# Reshaping a nanobody against a transglycosylase SLT domain protein

The surface this nanobody covers is mostly helical, with acidic side chains set among hydrophobic ones and a loop along one edge. It belongs to a transglycosylase SLT domain-containing protein from Candidatus Vogelbacteria.

Target sequence: MLLANATAPLVTSNQPVIEKTLEQIIIDEANLAGVDGRLAVKVAFCESTLRQFDKETGEPLRGVHNPQDVGLFQINERFHLEASQKLGYDIYSLEGNIDYAVYLMKKDGLRHWKFSQPCWSQEGETIAKK

Starting nanobody: QVQLQESGGGLVQAGGSLRLSCAASGRTFSTYAMGWFRQAPGKEREFVAAVSRSGGLRYNADSVKGRFTISRDNAKNTVSLQMNSLKPEDTAVYYCAAREFLSRKAETYDYWGQGTQVTVSS

Co-folded model of the target and the binder:
């Protein structure tokens, strides 16, 4: 049993980790790769409202208008699945969706998300389409 | 061009703990995701754990879930693997590896350390 003090939690193997929010995760991963992290978060919000998985089914989120769009950044599997697999990304996982999106932004800018540009290019407006 | 050096391996009794460390030489450590893999004699190299560039995303293989913890310190250019509740089945050479983006697939990693032996006796 670990020592617990009245003023603060004290743990060893169970020490509370200050978990980063998904927003902060996206920001940090993008910035470290040389991609604008705040813009990357806006794109993810516009594309999926920051959701990798469907709440009801637990499966990777699919686009309402295009079911081939997958996850947090709505990466289109028809265009990207083979390339992402060759490069070692799993676009169906949270980590892989983030990392492949950041890779594309670094390589190509935001052109892969041009359809949602009215959402992510406007200050103060963050309503995303599904 | 990053060079990786593992340390901290050794002989430990079952149920014991061991902490592996991987030191990276290079100015760009924070641009790499880091992984730990292991290889027992006669077996293929298997994924153990990985951590993203920022430390914000972490994987563990199912076989070590709850027992091993990967962490990184970008200021010190190190990644660590805390191994608790060790079992004889954990006996293997442990390798540190790096690539730009997180992966569980050994073949996608660009840079590898020389390995450190972990032996768990019953």
């Amino acid at each position: 049993m670990l020592l617990a003090n009245a003023t603060a939690p004290l743990v060893t193997s169970n020490q509370p980790v200050i978990e980063k929010t998904l927003e902060q995760i996206i920001i940090d991963e993008a910035n470290l790769a040389g991609v604008d992290g705040r813009l990357a978060v806006k794109v993810a919000f516009c594309e999926s409202t920051l959701r990798q998985f469907d709440k009801e089914t637990g499966e990777p989120l699919r686009g309402v208008h295009n079911p081939q769009d997958v996850g947090l950044f709505q990466i289109n599997e028809r265009f990207h699945l083979e390339a992402s697999q060759k490069l070692g990304y799993d676009i169906y996982s949270l980590e892989g969706n983030i990392d492949y999106a950041v890779y594309l932004m670094k390589k190509d800018g935001l052109r892969h998300w041009k359809f949602s540009q009215p959402c992510w290019s406007q200050e103060g407006e963050t309503i995303a389409k599904k | 061009q990053v060079q990786l050096q593992e340390s901290g391996g050794g002989l430990v009794q079952a149920g014991g703990s061991l902490r592996l460390s991987c030191a990276a030489s290079g100015r760009t450590f924070s641009t790499y995701a880091m992984g730990w893999f292991r290889q027992a004699p006669g077996k293929e190299r298997e994924f153990v754990a990985a951590v993203s560039r920022s430390g914000g995303l972490r994987y563990n293989a199912d076989s070590v879930k709850g027992r091993f913890t990967i962490s990184r310190d970008n200021a010190k250019n190190t990644v660590s693997l805390q191994m608790n509740s060790l079992k004889p089945e954990d006996t293997a050479v442990y390798y540190c590896a790096a690539r730009e983006f997180l992966s569980r697939k050994a073949e996608t990693y660009d840079y590898w350390g020389q390995g450190t032996q972990v032996t768990v006796s019953s």

Numbering runs sequentially along each chain and follows no antibody scheme. All structures and binding effects described here are computed, not measured.

On the target, one helix carries I25, D28, E29, L32 and A33, and another carries E95, D99, V102, Y103 and K106, with L87, G88 and Y89 nearby. The binder meets this surface mainly through its CDR2 and CDR3 loops. Each variant is built on and compared with the incumbent, the best design so far.

## S52R and S103N

Binder S52 in CDR2 hydrogen-bonds to target E29, while S103 in CDR3 only grazes target G88. The binder is changed by S52R and S103N, and what follows for predicted binding is severe impairment.

The variant has no reliable pose, so its contacts cannot be read. Arginine might seem a natural partner for glutamate, but it may be too long for a space that serine fits. Either swap could be responsible, and the starting design stays.

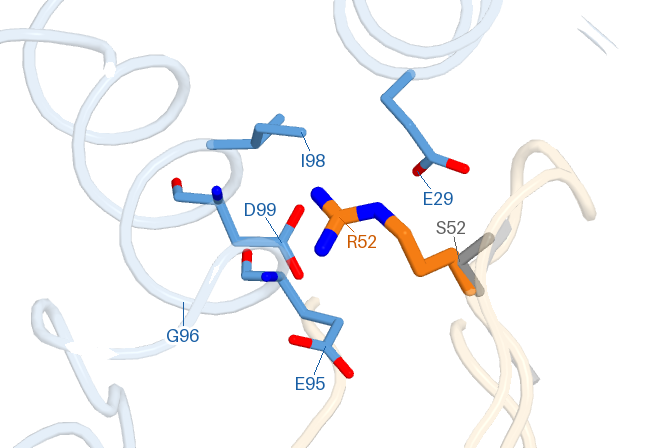
S52R near target E29, E95 and D99, with the variant laid onto the earlier pose, the old side chain gray, the new one orange and target residues blue. In every panel, a dashed line is a polar contact in that particular model; only those that persist from model to model count as bonds in the text.

## R99I

Binder R99 in CDR3 hydrogen-bonds to the backbone of target L87. In our computational screen, R99I is predicted to weaken binding.

Isoleucine makes no lasting contact, and the pose shifts. A short hydrocarbon side chain has neither arginine's reach nor its hydrogen-bond donors, which may explain the loss. R99 is retained.

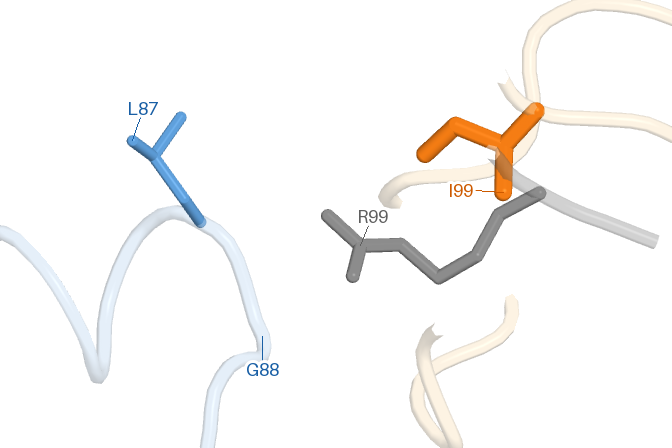
R99I beside target L87 and G88.

## R53Q and S103P

Binder R53 in CDR2 forms salt bridges with target E29 and D99, hydrogen-bonds to the E29 backbone and rests against L32. S103 lies lightly on target G88. Here is the takeaway for R53Q with S103P: predicted binding deteriorates sharply.

No convincing pose emerges. Glutamine removes the charge between two carboxylates, and proline restricts the CDR3 backbone, so both are plausible causes. Neither is kept.

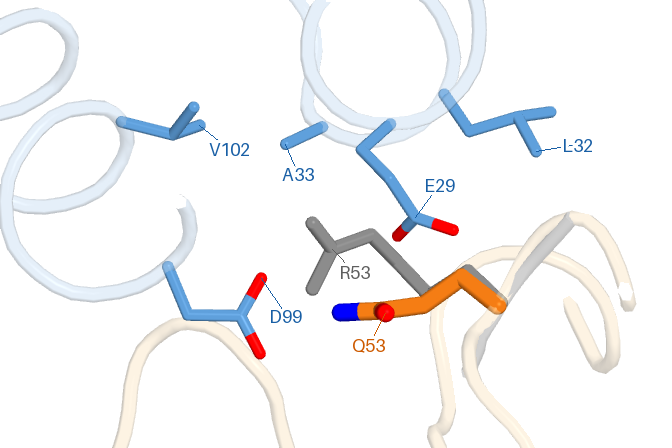
R53Q near target E29, L32 and D99, with the variant laid onto the earlier pose.

## L57E and Y59T

In CDR2, binder L57 packs against target I25 and E95, and Y59 both touches and hydrogen-bonds to E95. On this prediction, L57E with Y59T would make binding much weaker.

The placement of the binder becomes uncertain. Glutamate brings negative charge to a hydrophobic patch bordered by acids, and threonine is probably too short to replace tyrosine. Their effects cannot be separated, and the starting design stands.

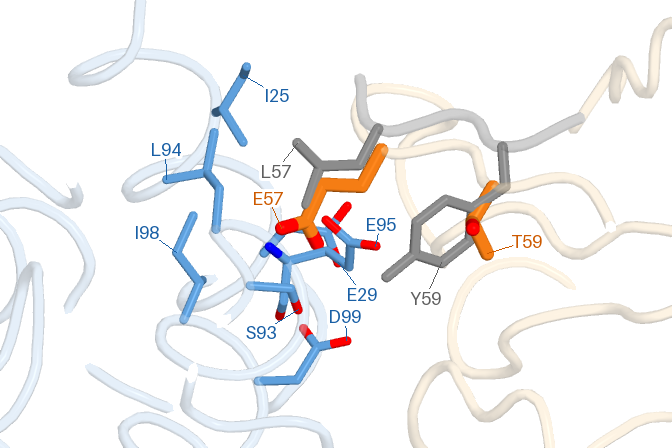
L57E and Y59T with target I25, E29, E95 and I98.

## S54I and G56F

Binder S54 hydrogen-bonds to target E29 through both side chain and backbone, and touches D28. Nearby G56 skims target K20, I25 and E29. With S54I and G56F, what follows for modelled binding is a large impairment.

There is no dependable pose to inspect. Isoleucine removes a hydroxyl that serves E29, while phenylalanine adds a ring where there was no side chain. This variant alone cannot say which matters, and it is set aside.

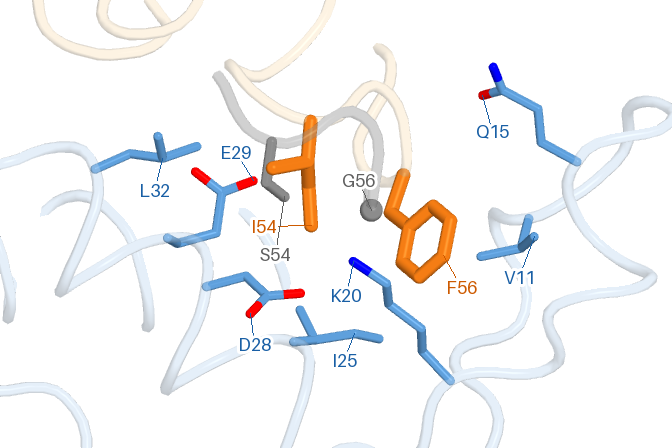
S54I and G56F near target K20, I25, D28 and E29.

## G56Y and E100Q

Binder G56 makes only glancing contact with target K20, I25 and E29, and E100 in CDR3 forms a salt bridge with target K106. The screen predicts that G56Y with E100Q strengthens binding.

Y56 packs against K20 and I25, while Q100 just brushes A33 and K106. The pose shifts: binder R53 gains target A33 and L57 gains I98, although R99 loses its bond to L87. The ring may fill empty space, and removing a negative charge may suit this acidic surface. Neither swap can claim the credit alone, and both enter the new incumbent.

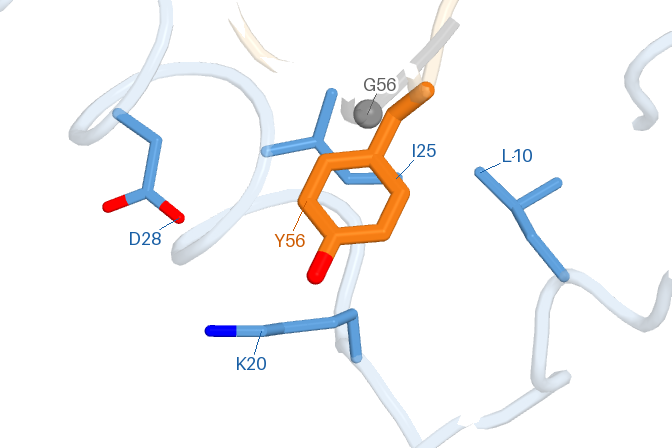
G56Y with target K20, I25 and D28.

## L57F

In the incumbent, binder L57 touches target I25, E29, E95 and I98. The takeaway for L57F is that predicted binding improves.

F57 keeps those partners and adds L94. As the pose adjusts, binder R99 recovers its bond to target L87 and Q100 hydrogen-bonds to K106, while Y56 leaves K20. The larger ring probably fills the hydrophobic patch between the helices more completely. This gain belongs to a single swap, and F57 is carried forward.

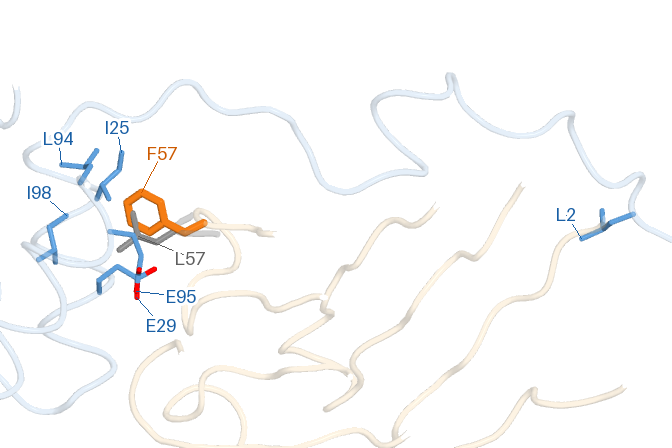
L57F among target I25, L94, E95 and I98.

## Y56G and Q100D

Binder Y56 rests on target I25, and Q100 hydrogen-bonds to K106 and the A33 backbone. On this prediction, Y56G with Q100D would make binding far weaker.

Glycine only skims the target, aspartate finds no stable partner, and the shifted pose loses packing by binder R53, F57 and L102. Removing the ring and restoring an acid roughly reverses the earlier paired gain. That supports the pair without ranking its members, and the incumbent keeps Y56 and Q100.

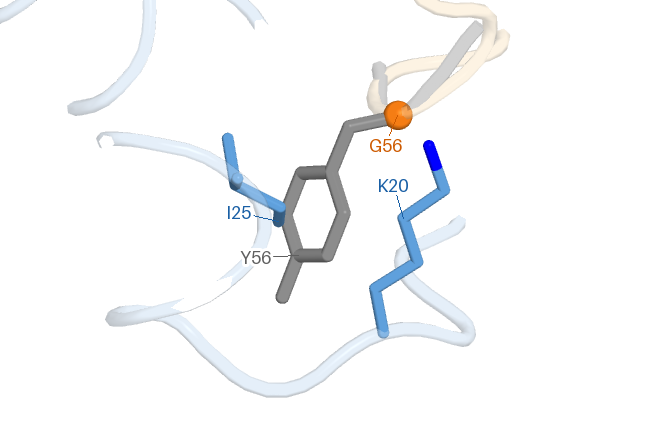
Y56G near target K20 and I25, with the old binder laid onto the new pose.

## S30W

Binder S30 in CDR1 makes slight contact with target L32. The binder is changed by S30W, and the predicted consequence is impaired binding.

Tryptophan does pack against L32, but the pose shifts and binder S54 loses its backbone bond to target E29. The rigid ring may be awkward to accommodate here, though the contacts do not establish a cause. An added contact is no guarantee of a better design, and the swap is dropped.

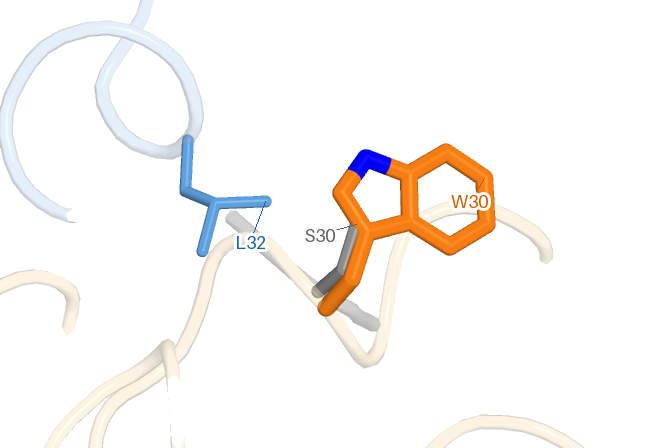
S30W beside target L32.

## S30N and S54P

Binder S30 grazes target L32, and S54 holds target E29 through side-chain and backbone hydrogen bonds. In the screen, S30N with S54P is predicted to weaken binding greatly.

N30 remains marginal. P54 touches E29 and L32, but proline has neither a hydroxyl nor a backbone NH to donate. Binder R53 also loses its salt bridge to target D99, while Y56 gains contact with D28. Disruption around E29 makes proline the likelier cause, although it is not isolated. The incumbent stays.

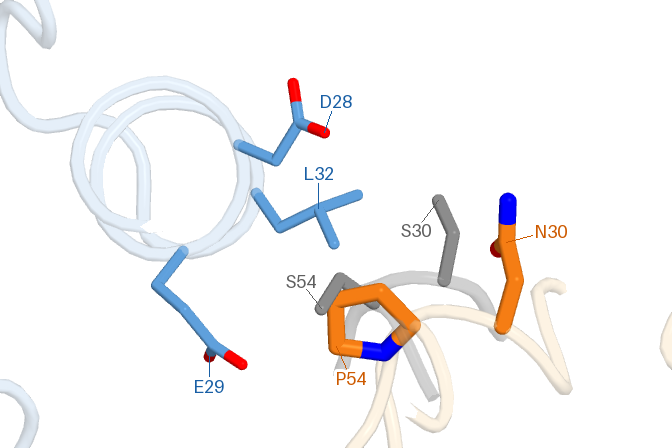
S54P and S30N with target D28, E29 and L32.

## Y56F and Y59F

Binder Y56 lies against target I25, and Y59 against target E95. The takeaway for Y56F with Y59F is that predicted binding holds about steady.

Both rings keep their partners, and F56 also reaches target P9. The hydroxyls therefore appear dispensable. Tolerance of F56 here also points toward S54I as the trouble in the earlier S54I and G56F pair, though the background differs. The incumbent retains both tyrosines.

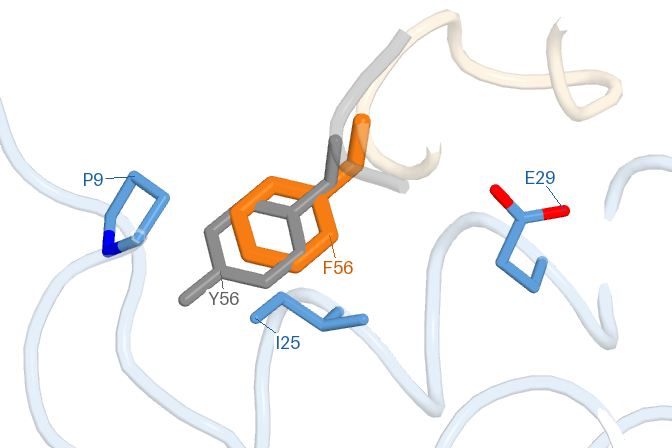
Y56F with target P9, I25 and E29.

## R104L

Binder R104 in CDR3 has no consistent contact with the target. On this prediction, R104L would make binding essentially no different.

Leucine just brushes target G88, and binder Q100 loses its hydrogen bond to K106 at no evident cost. Position 104 probably contributes little to the interface. R104 stays.

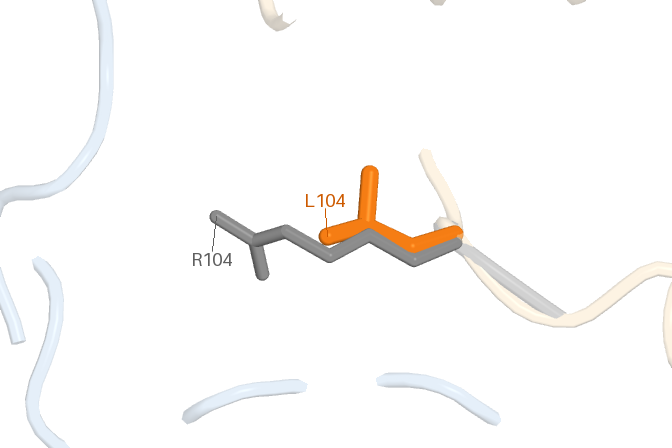
R104L, with no target residue close enough to be drawn.

## S30I and S103L

Binder S30 and S103 sit at the margins, lightly touching target L32 and G88 respectively. With S30I and S103L, what follows for computed binding is major impairment.

I30 packs against L32, and L103 against L87 and G88. However, the pose moves, and binder L102 loses target E95 while S54 and Q100 give up hydrogen bonds. Extra bulk at the margins may unsettle the center, but the fault cannot be assigned to either swap. Both are discarded.

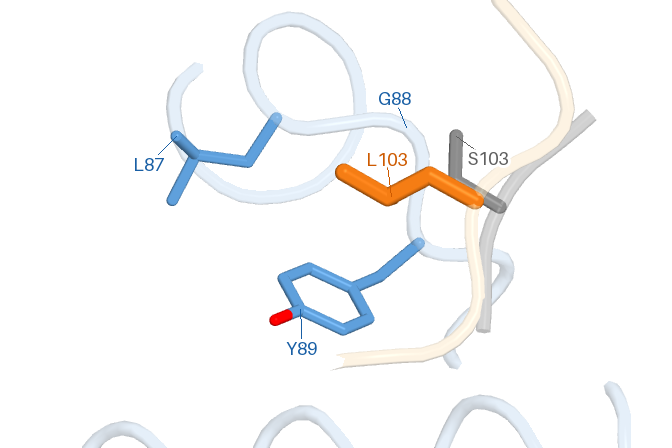
S103L beside target L87, G88 and Y89.

## R53N

Binder R53 bridges target E29 and D99, bonds to the E29 backbone and lies against L32 and A33. Our screen predicts that R53N weakens binding severely.

Asparagine keeps only the L32 contact. Neighboring interactions go too, including the backbone bond from binder L102 to target D99. This single swap suggests that arginine's length and charge tie the two helices to the binder and support the surrounding contacts. R53 remains.

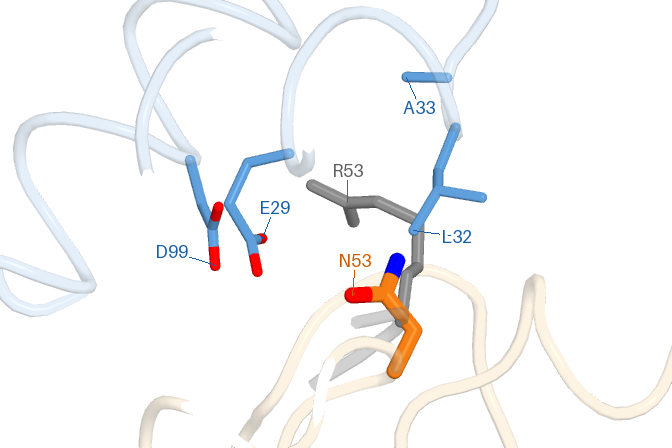
R53N with target E29, L32, A33 and D99.

## S30R and R58T

Binder S30 grazes target L32, and R58 in CDR2 has no steady partner on the target. For S30R with R58T, the takeaway is that predicted binding improves.

R30 packs against L32, while T58 stays out of contact. In the shifted pose, binder Q100 gains packing on target A33 but loses its hydrogen bond to K106, and S54 loses its backbone bond to E29.

Tryptophan and isoleucine at position 30 also reach L32 and lose that S54 bond, so neither change explains the different outcomes. Arginine's flexibility and charge may suit this acidic helix, or T58 may act indirectly on CDR2. Both swaps join the incumbent.

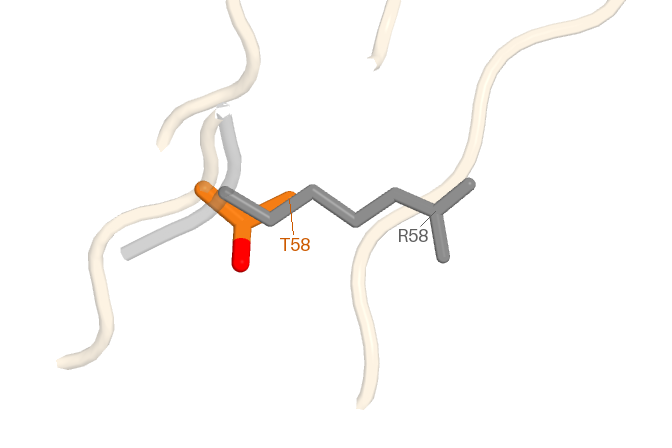
R58T, with no target residue close enough to be drawn.

## R53A and R99W

Binder R53 pairs with target E29 and D99, and binder R99 bonds to the backbone of target L87. On this prediction, R53A with R99W would make binding much weaker.

A53 touches only L32, and W99 packs against target Y103. The pose shifts, creating some new contacts but taking binder F57 off target L94. Each arginine has already been replaced singly with a predicted loss, so both swaps may contribute. The incumbent is unchanged.

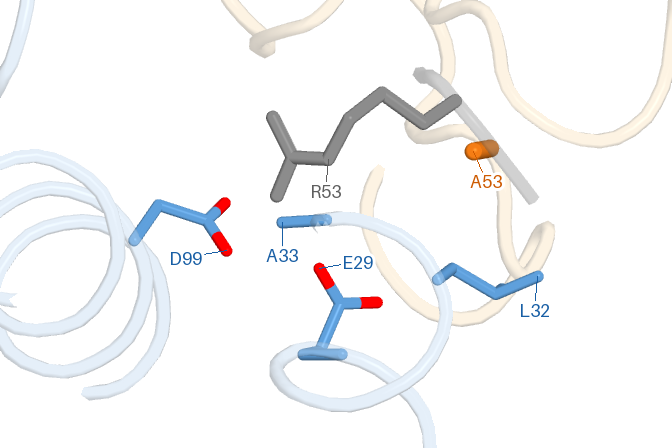
R53A with target E29, L32, A33 and D99.

## S52N

Binder S52 hydrogen-bonds to target E29. The binder is changed by S52N, and what follows for predicted binding is a steep decline.

N52 still bonds to E29, but binder R53 loses target A33, and F57 loses E29 and I98. Q100 regains its bond to K106. Even a modestly larger side chain seems to disturb the neighboring packing, which also fits the result for the variant carrying R52. Serine stays.

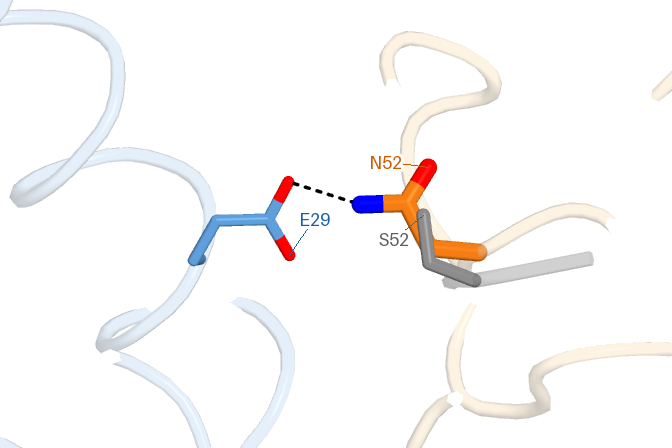
S52N beside target E29.

## The final design and what the target wants

The overall best design carries S30R, G56Y, L57F, R58T and E100Q. It is predicted to bind far better than the starting nanobody, and its interface is modelled with confidence.

Final sequence: QVQLQESGGGLVQAGGSLRLSCAASGRTFRTYAMGWFRQAPGKEREFVAAVSRSGYFTYNADSVKGRFTISRDNAKNTVSLQMNSLKPEDTAVYYCAARQFLSRKAETYDYWGQGTQVTVSS

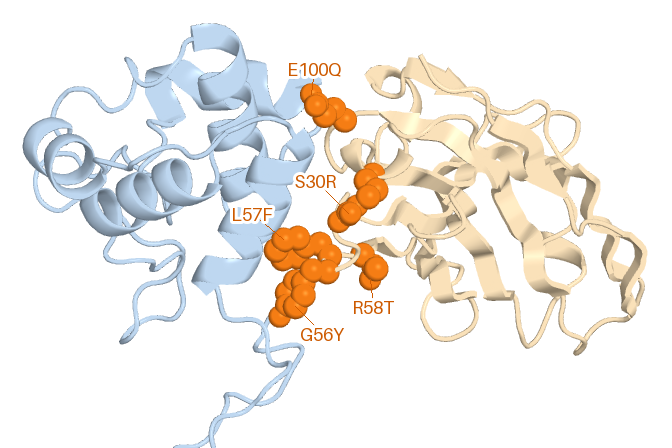
The final complex, with the target pale blue, the binder pale orange and side chains that differ from the start as orange spheres.

The predictions favor a polar center built around target E29 and D99. Binder R53 supplies a long, positive side chain that reaches both, flanked by small hydrogen-bonding serines at 52 and 54. Beside it they favor aromatic rings: F57 over target I25, L94 and I98, and, less directly supported, a ring at 56 against I25. Tyrosine and phenylalanine appear similarly acceptable at 56 and 59.

In CDR3, the predictions favor keeping R99 for the backbone of target L87. Binder F101 covers target V102 and Y103, and L102 bonds to target D99, though neither is varied here. Neutral Q100, and R30 with T58, have support only as parts of paired swaps.

The predictions argue against shortening or neutralizing R53, enlarging S52 and placing tryptophan at 30. Paired swaps also caution against replacing S54 or S103 and against acids at 57 or 100. Added packing looks useful mainly where it leaves the network around target E29 and D99 largely intact.